# Nanobody mutations against YheE

The target is YheE from Bacillaceae: MFSHFQYKSVGLKARKPKWEISFFYQGSYYRALYLHDGQFDWFEPAPPESEQEKLQSQIHELMLFHVYEK

The starting nanobody, numbered sequentially along its chain: QVQLVESGGGLVQAGGSLRLSCAASGAAANAPIRTWFRQAPGKEREFVAAVLVRYGTTTYLPSVKGRFTISRDNAKNTVYLQMSSLKPEDTAVYYCGGLRELELGKPDGFDYWGQGTQVTVSS

Folding the sequences together gives this model.
């Protein structure tokens, strides 16, 4: 479970728009670029590899929901 | 040029099932998000289901959740909508669409559209 999820658009003139996302998880703050197809480019420090699949799945659901919440 | 083609519509009795297909070609085959919308006579177009193609993540219109399942076959560039427990209020023309980019706060304005397939559910 993560908290304080934030996102902002970056690289608006880029060929493949990106979002910068951030959140707090288990006492640590993480940041990543979220690419147009849902791929993550983690800033350092990245979450432990054992946690990444779970975190990414939850973030995918959140990001996809925001496309259609209107 | 048509890059998305829907099929599988028809007439079915309430409680019945149908599977819609959406075959993609050209640039539409690379759309990271594939969607189904529907439009009934006299109503605005309504979102039904979406899939984030790379990861298989899905979301659904609440009224169809548990009855409809969106899925994909990446080898065929085809997205399906399995519809079950159909109701007369599901009667509509069903369209598939594709978003070229995930873009928050932009629920309309898809980059690719099909021509639609009619689904009619009789009571």

All structures here are modelled, and each stated effect on binding comes from a computed interface score rather than a measurement.

## Mutant 1

Q: How does the binder fare with methionine in place of Pro107 and tyrosine in place of Asp108, both in CDR3?

A: It is far inferior by the score, so the starting design remains the baseline. Pro107 rests against the target's Lys70, while Asp108 has no steady partner. The mutant cannot be placed reliably on the target, leaving no new contacts to explain the result.

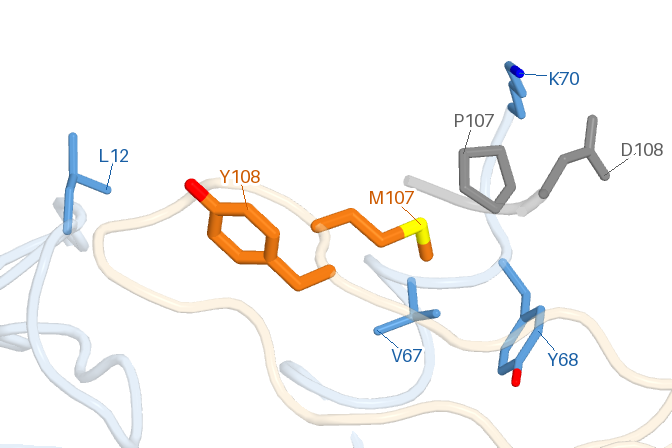
Methionine 107 and tyrosine 108 overlaid on the baseline pose near target Val67, Tyr68 and Lys70, with old side chains gray, new ones orange and target residues blue. Here and below, any dashes link polar atoms that lie close in one sampled model; only those that persist from model to model count as bonds in the text.

## Mutant 2

Q: What about tyrosine in place of Glu101 and glycine in place of Pro107, also in CDR3?

A: This mutant is far superior by the score and becomes the baseline, carrying both mutations forward. Glu101 packs only on the target's Pro17, whereas tyrosine's broad ring also reaches Lys16 and His36. Position 107 trades its contact with target Lys70 for a backbone hydrogen bond to Val67, and the binder's Gly105 and Lys106 gain bonds to that same backbone. Glycine has the amide hydrogen that proline lacks, and its flexibility may help the loop settle against the target's helix. Either mutation, or both, could supply the gain.

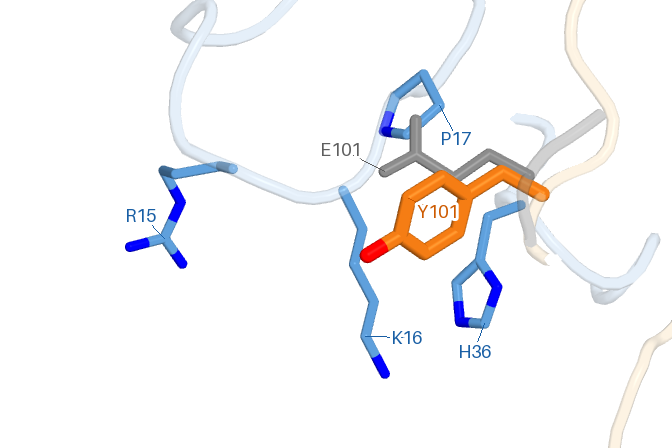
Tyrosine in place of Glu101, with target Lys16, Pro17 and His36.

## Mutant 3

Q: What follows from phenylalanine in place of Ile33 in CDR1 and glycine in place of Ala50 in CDR2?

A: The pair is expected to hurt, and the baseline stays. Ile33 lies against Leu64, Val67 and Tyr68 of the target's helix; phenylalanine keeps only Leu64 and Val67. Glycine, lacking alanine's methyl group, also loses Tyr68. The binder's Thr59 gains a hydrogen bond to that tyrosine, but weaker packing around its ring may outweigh this.

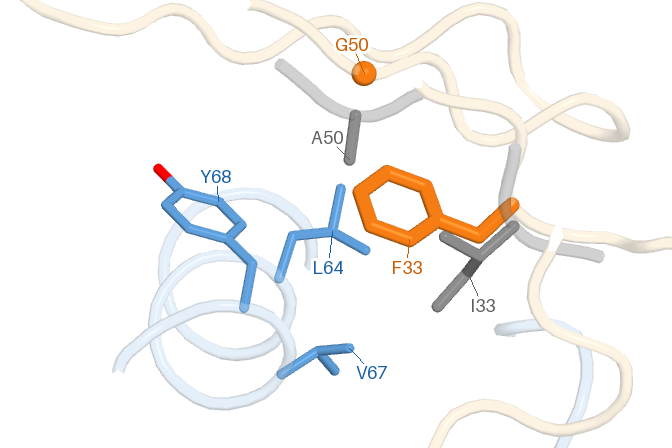
Phenylalanine 33 and glycine 50, with target Leu64, Val67 and Tyr68.

## Mutant 4

Q: How do phenylalanine in place of Tyr55 in CDR2 and tyrosine in place of Glu103 in CDR3 compare?

A: By the score they are inferior, and neither is kept. Phenylalanine retains Tyr55's packing on the target's Gly38 and His60 and adds Gln39, though it has no hydroxyl for hydrogen bonding. Glu103 packs on target Pro17, while the tyrosine merely grazes Pro17 and Val67. Looser contact there may contribute.

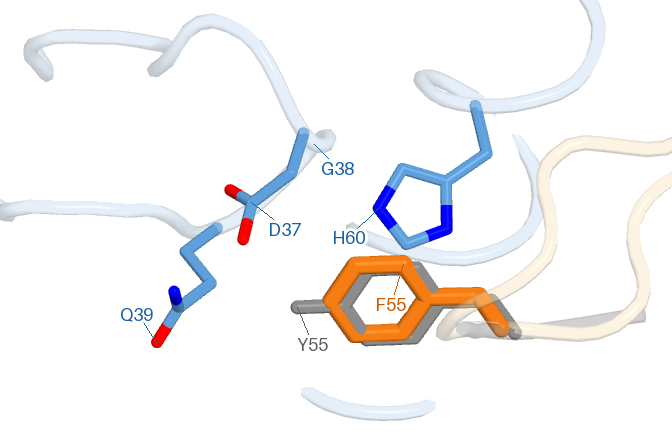
Phenylalanine in place of Tyr55, with target Gly38, Gln39 and His60.

## Mutant 5

Q: Suppose phenylalanine in place of Tyr55 comes with methionine in place of Gly105 in CDR3?

A: This is expected to hurt greatly, so the baseline holds. The phenylalanine packs as in mutant 4. Gly105 hydrogen-bonds to the backbone of target His66 and Val67, but methionine only brushes Val67, and the binder's Lys106 loses its backbone bond too. The larger drop suggests that a side chain at 105 disturbs the loop's fit.

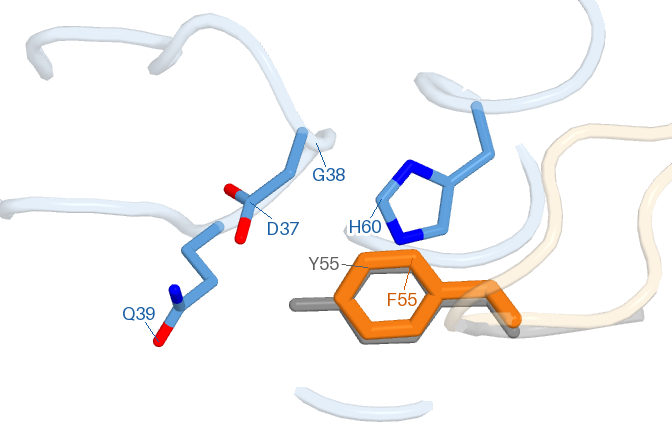
Phenylalanine at binder position 55, beside target Asp37, Gly38, Gln39 and His60.

## Mutant 6

Q: What happens with tryptophan in place of Thr59 in CDR2 and methionine in place of Lys106 in CDR3?

A: The score rates the mutant far inferior, and it is dropped. In the baseline, Thr59 sits against the target's Leu64 and Tyr68, and Lys106 makes a backbone bond to Val67. Tryptophan may be too bulky beside the helix, but no dependable pose emerges to test that idea.

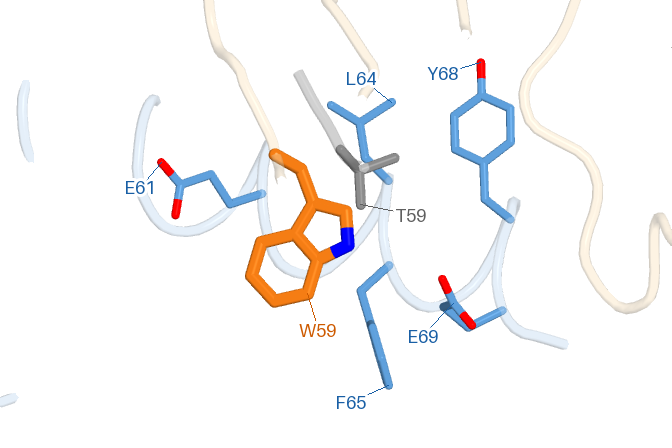
Tryptophan in place of Thr59, with target Glu61, Leu64, Phe65 and Tyr68.

## Mutant 7

Q: What is the effect of tyrosine in place of Leu52 in CDR2 and asparagine in place of Gly105 in CDR3?

A: They are expected to hurt substantially and are not retained. Leu52 packs on target His60; tyrosine keeps this and also packs on Asp37 and Gly38, hydrogen-bonding to their backbone. Asparagine preserves Gly105's bond to target His66 but loses Val67, while the binder's Ile33, Leu102 and Glu103 each give up some packing. New hydrogen bonds in one place evidently do not guarantee a better interface.

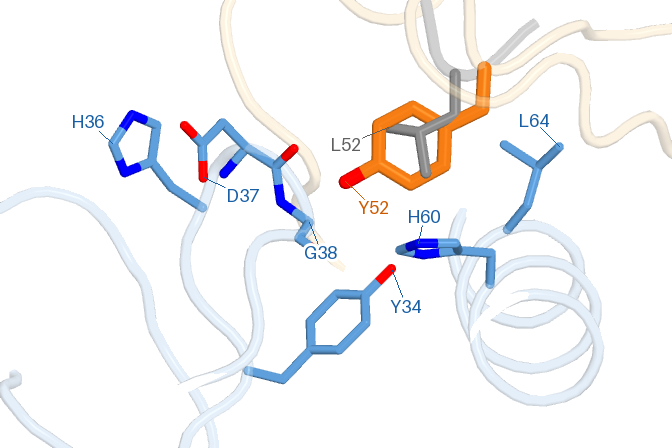
Tyrosine in place of Leu52, with target Asp37, Gly38 and His60.

## Mutant 8

Q: How about arginine in place of Tyr55 in CDR2 and isoleucine in place of Leu102 in CDR3?

A: The result is far inferior by the score, leaving the baseline unchanged. Tyr55 covers the target's Gly38 and His60, a surface that a flexible, charged arginine may suit less well. Leu102 packs on target Tyr34, His36 and Val67 and bonds to the His36 backbone. With the mutant's placement uncertain, the two effects cannot be separated.

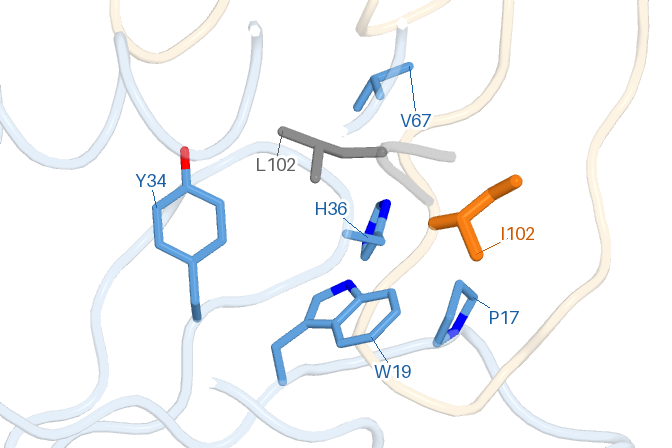
Isoleucine in place of Leu102, overlaid on the baseline pose near target Tyr34, His36 and Val67.

## Mutant 9

Q: What comes of histidine in place of Arg100 and glutamate in place of Gly105, both in CDR3?

A: Expected to hurt considerably, this pair is set aside. Position 100 only skims the target's His36 with either side chain. Position 105 gives up its backbone bonds to target His66 and Val67 and meets Leu12 instead, as the binder shifts on the target. Losing that backbone anchor is a plausible cause.

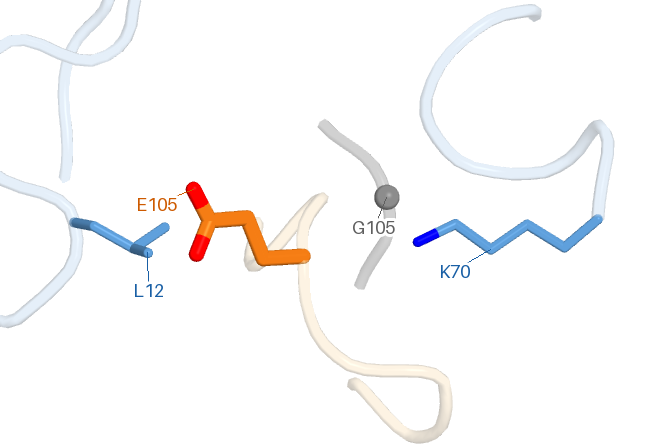
Glutamate in place of Gly105 near target Leu12 and Lys70, with the old binder overlaid on the new pose.

## Mutant 10

Q: And if glutamate in place of Gly105 accompanies threonine in place of Leu104?

A: The mutant is far inferior by the score, and the baseline stands. Leu104 fills a largely hydrophobic site formed by the target's Tyr7, Trp19, Met63 and His66. The smaller, more polar threonine reaches only Trp19, and the glutamate finds no lasting partner. The binder's Leu102 also loses its bond to target His36, suggesting that CDR3 loosens more widely.

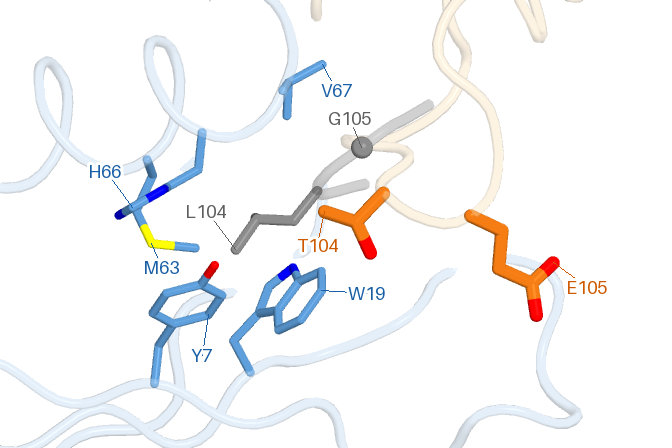
Threonine 104 and glutamate 105, with target Tyr7, Trp19, Met63, His66 and Val67.

## Mutant 11

Q: How does CDR2 respond to asparagine in place of Leu52 and histidine in place of Thr57?

A: The mutations are expected to hurt severely and go no further. Leu52 and Thr57 both lie against the target's His60, with Thr57 also touching Glu61 and Leu64. A polar amide and a larger ring may fit this helix face poorly, although the model gives no trustworthy pose.

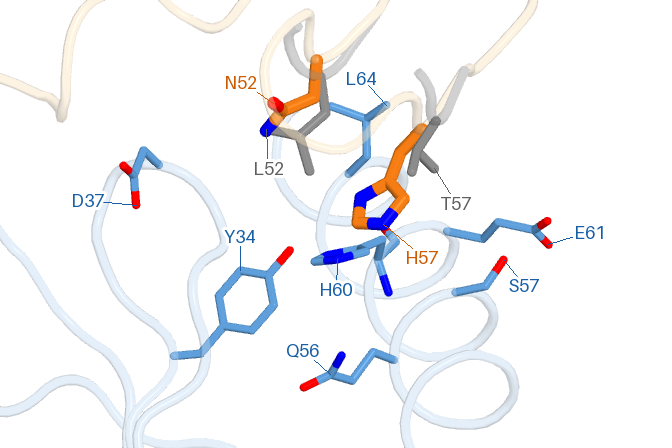
Asparagine 52 and histidine 57, overlaid on the baseline pose near target His60, Glu61 and Leu64.

## Mutant 12

Q: What do glutamate in place of Tyr101 and arginine in place of Lys106 do in CDR3?

A: They make the binder far inferior by the score, so both are discarded. Glutamate removes the ring that spans target Lys16, Pro17 and His36, and arginine alters a residue whose backbone bonds to Val67. No convincing pose results. The starting design does dock with Glu101, so that reversal may not be the whole explanation.

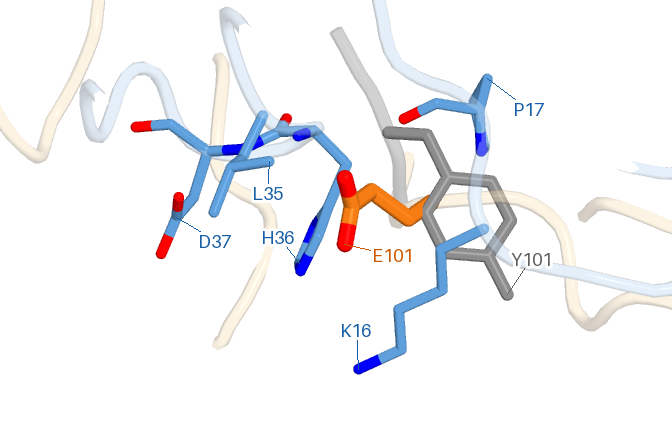
Glutamate in place of Tyr101, overlaid on the baseline pose near target Lys16, Pro17 and His36.

## Mutant 13

Q: Where do valine in place of Thr35 in CDR1 and arginine in place of Gly107 in CDR3 leave the design?

A: It is inferior by the score, and the baseline is retained. Nonpolar valine packs on the target's Tyr68, which Thr35 hardly reaches. Arginine, however, loses Gly107's backbone bond to target Val67 and makes only glancing contact with Val67, Tyr68 and Lys70. That bond may matter more than the added packing.

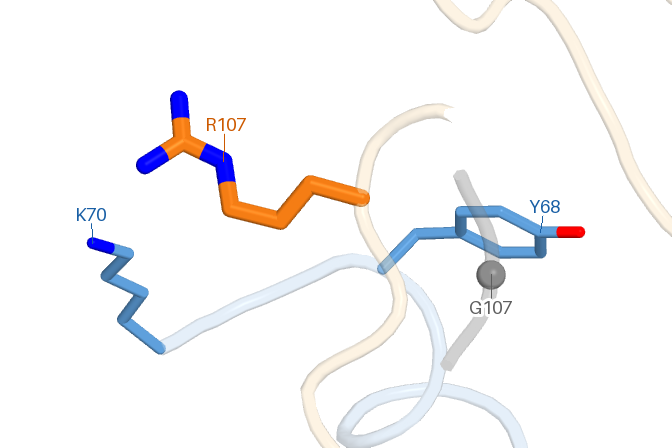
Arginine in place of Gly107 near target Tyr68 and Lys70, with the old binder overlaid on the new pose.

## Mutant 14

Q: What results from isoleucine in place of Leu102 and proline in place of Leu104, both in CDR3?

A: The pair is expected to help, and both mutations enter the new baseline. Isoleucine keeps the packing on target Tyr34 and His36 and the backbone bond to His36, exchanging Val67 for Asp37. Proline occupies the same site as leucine, among target Tyr7, Trp19, Met63 and His66, and the binder's Leu52 gains target Leu64.

These modest contact changes do not clearly explain the gain, though proline and branched isoleucine may stiffen the loop in a suitable shape. Isoleucine's fit here suggests that Arg55 is the likelier problem in mutant 8.

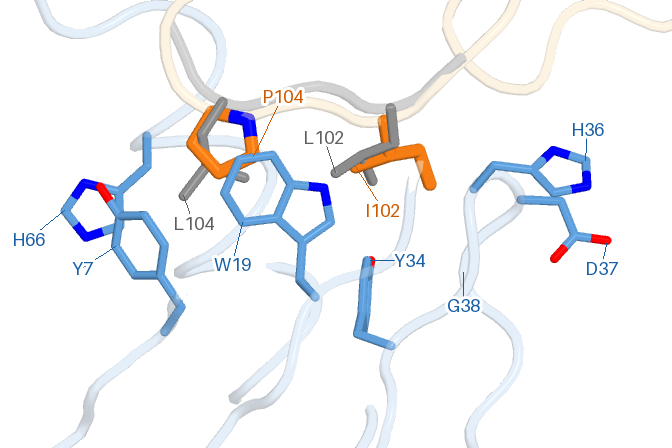
Isoleucine 102 and proline 104, with target Tyr7, Trp19, Tyr34, His36, Asp37 and His66.

## Mutant 15

Q: How do phenylalanine in place of Ile33 in CDR1 and tryptophan in place of Tyr101 in CDR3 perform?

A: By the score they are far inferior, and neither is adopted. Ile33 packs on target Leu64, Val67 and Tyr68, and Tyr101 on Lys16, Pro17 and His36. Larger side chains may crowd these sites, but the mutant's position is unresolved. Mutant 3 docks with Phe33, which hints that tryptophan or the combination is responsible.

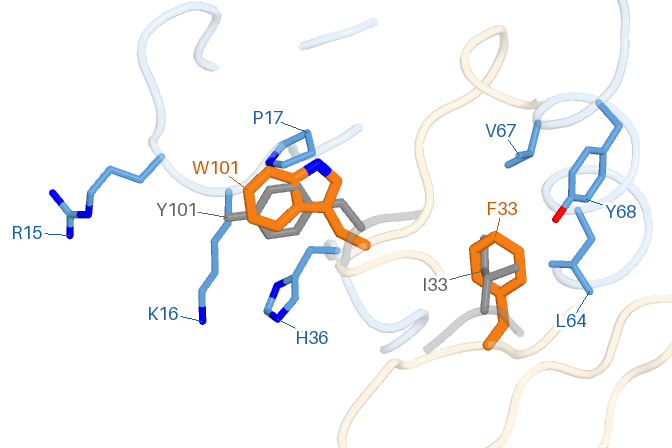
Phenylalanine 33 and tryptophan 101, with target Lys16, Pro17, His36, Leu64, Val67 and Tyr68.

## Mutant 16

Q: What about glutamine in place of Leu99 and arginine in place of Lys106, both in CDR3?

A: They are expected to hurt heavily, so the baseline continues. Leu99 only lightly touches the target's Val67 and Tyr68, and Lys106 bonds to Val67 through its backbone, as arginine could in principle. These contacts do not explain why no reliable pose is found. Mutants 6 and 12 also alter Lys106 and lack one, though always with another mutation present.

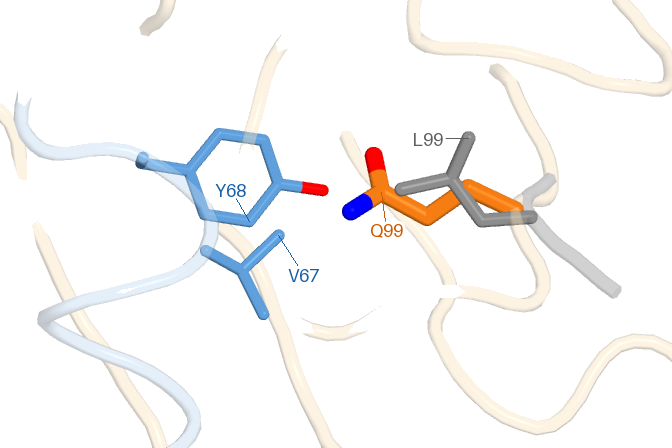
Glutamine in place of Leu99, overlaid on the baseline pose near target Val67 and Tyr68.

## Mutant 17

Q: What follows from glutamine in place of Ile33 in CDR1 and asparagine in place of Thr59 in CDR2?

A: The score finds this mutant far inferior, and the baseline stays. Both original residues pack on the target's Leu64, and Ile33 also covers Val67 and Tyr68. Polar amides are probably poor partners for this hydrophobic patch, though the mutant has no credible pose to show it.

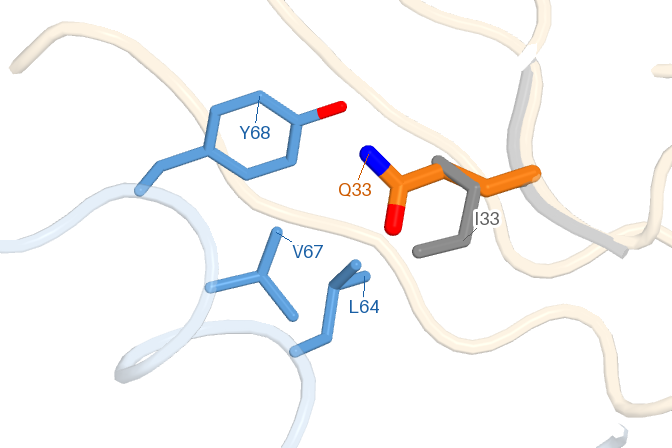
Glutamine in place of Ile33, overlaid on the baseline pose near target Leu64, Val67 and Tyr68.

## Mutant 18

Q: How does the binder do with glutamate in place of Thr58 in CDR2 and glycine in place of Ile102 in CDR3?

A: These mutations are expected to hurt greatly and are left out. Thr58 scarcely meets the target's Leu64, whereas Ile102 packs on Tyr34, His36 and Asp37 and bonds to the His36 backbone. Glycine removes that side chain and adds flexibility, making it the likelier cause, but the mutant cannot be docked with confidence.

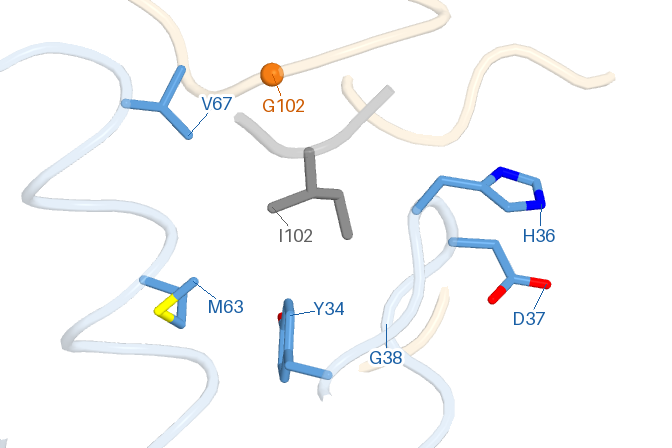
Glycine in place of Ile102, overlaid on the baseline pose near target Tyr34, His36 and Asp37.

## The resulting design

Mutant 14 is the best overall, far superior to the start by the score and with a confidently predicted interface. It carries Tyr101, Ile102, Pro104 and Gly107, all in CDR3.

Its sequence: QVQLVESGGGLVQAGGSLRLSCAASGAAANAPIRTWFRQAPGKEREFVAAVLVRYGTTTYLPSVKGRFTISRDNAKNTVYLQMSSLKPEDTAVYYCGGLRYIEPGKGDGFDYWGQGTQVTVSS

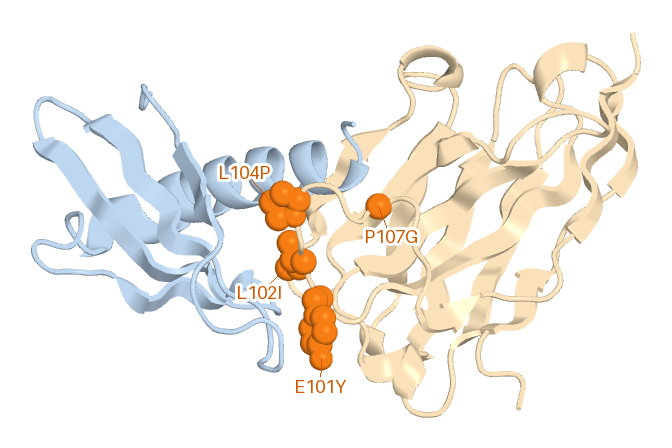
The final complex, with the target pale blue, the binder pale orange and side chains that differ from the start as orange spheres.

## What YheE asks of a binder

The predictions favor a CDR3 that combines side-chain packing with backbone hydrogen bonds. Binder position 101 suits tyrosine, spread across target Lys16, Pro17 and His36. Position 102 suits a branched hydrophobic residue beside target Tyr34 and His36, and 104 suits proline or leucine against Tyr7, Trp19, Met63 and His66. The binder's Gly105, Lys106 and Gly107 then bond to the backbone of target His66 and Val67.

Along the target's helix, the predictions favor the binder's Ile33 and Ala50 around Tyr68, with Leu52, Thr57 and Thr59 along the face bearing His60 and Leu64. The binder's Tyr55 covers target His60 and, in the final model, hydrogen-bonds to the Gly38 backbone.

They disfavor side chains at binder positions 105 and 107, replacement of Lys106, small or polar residues at 102 and 104, and bulky rings or polar amides against the helix. Every mutant carries two mutations, so these preferences for individual positions remain inferences.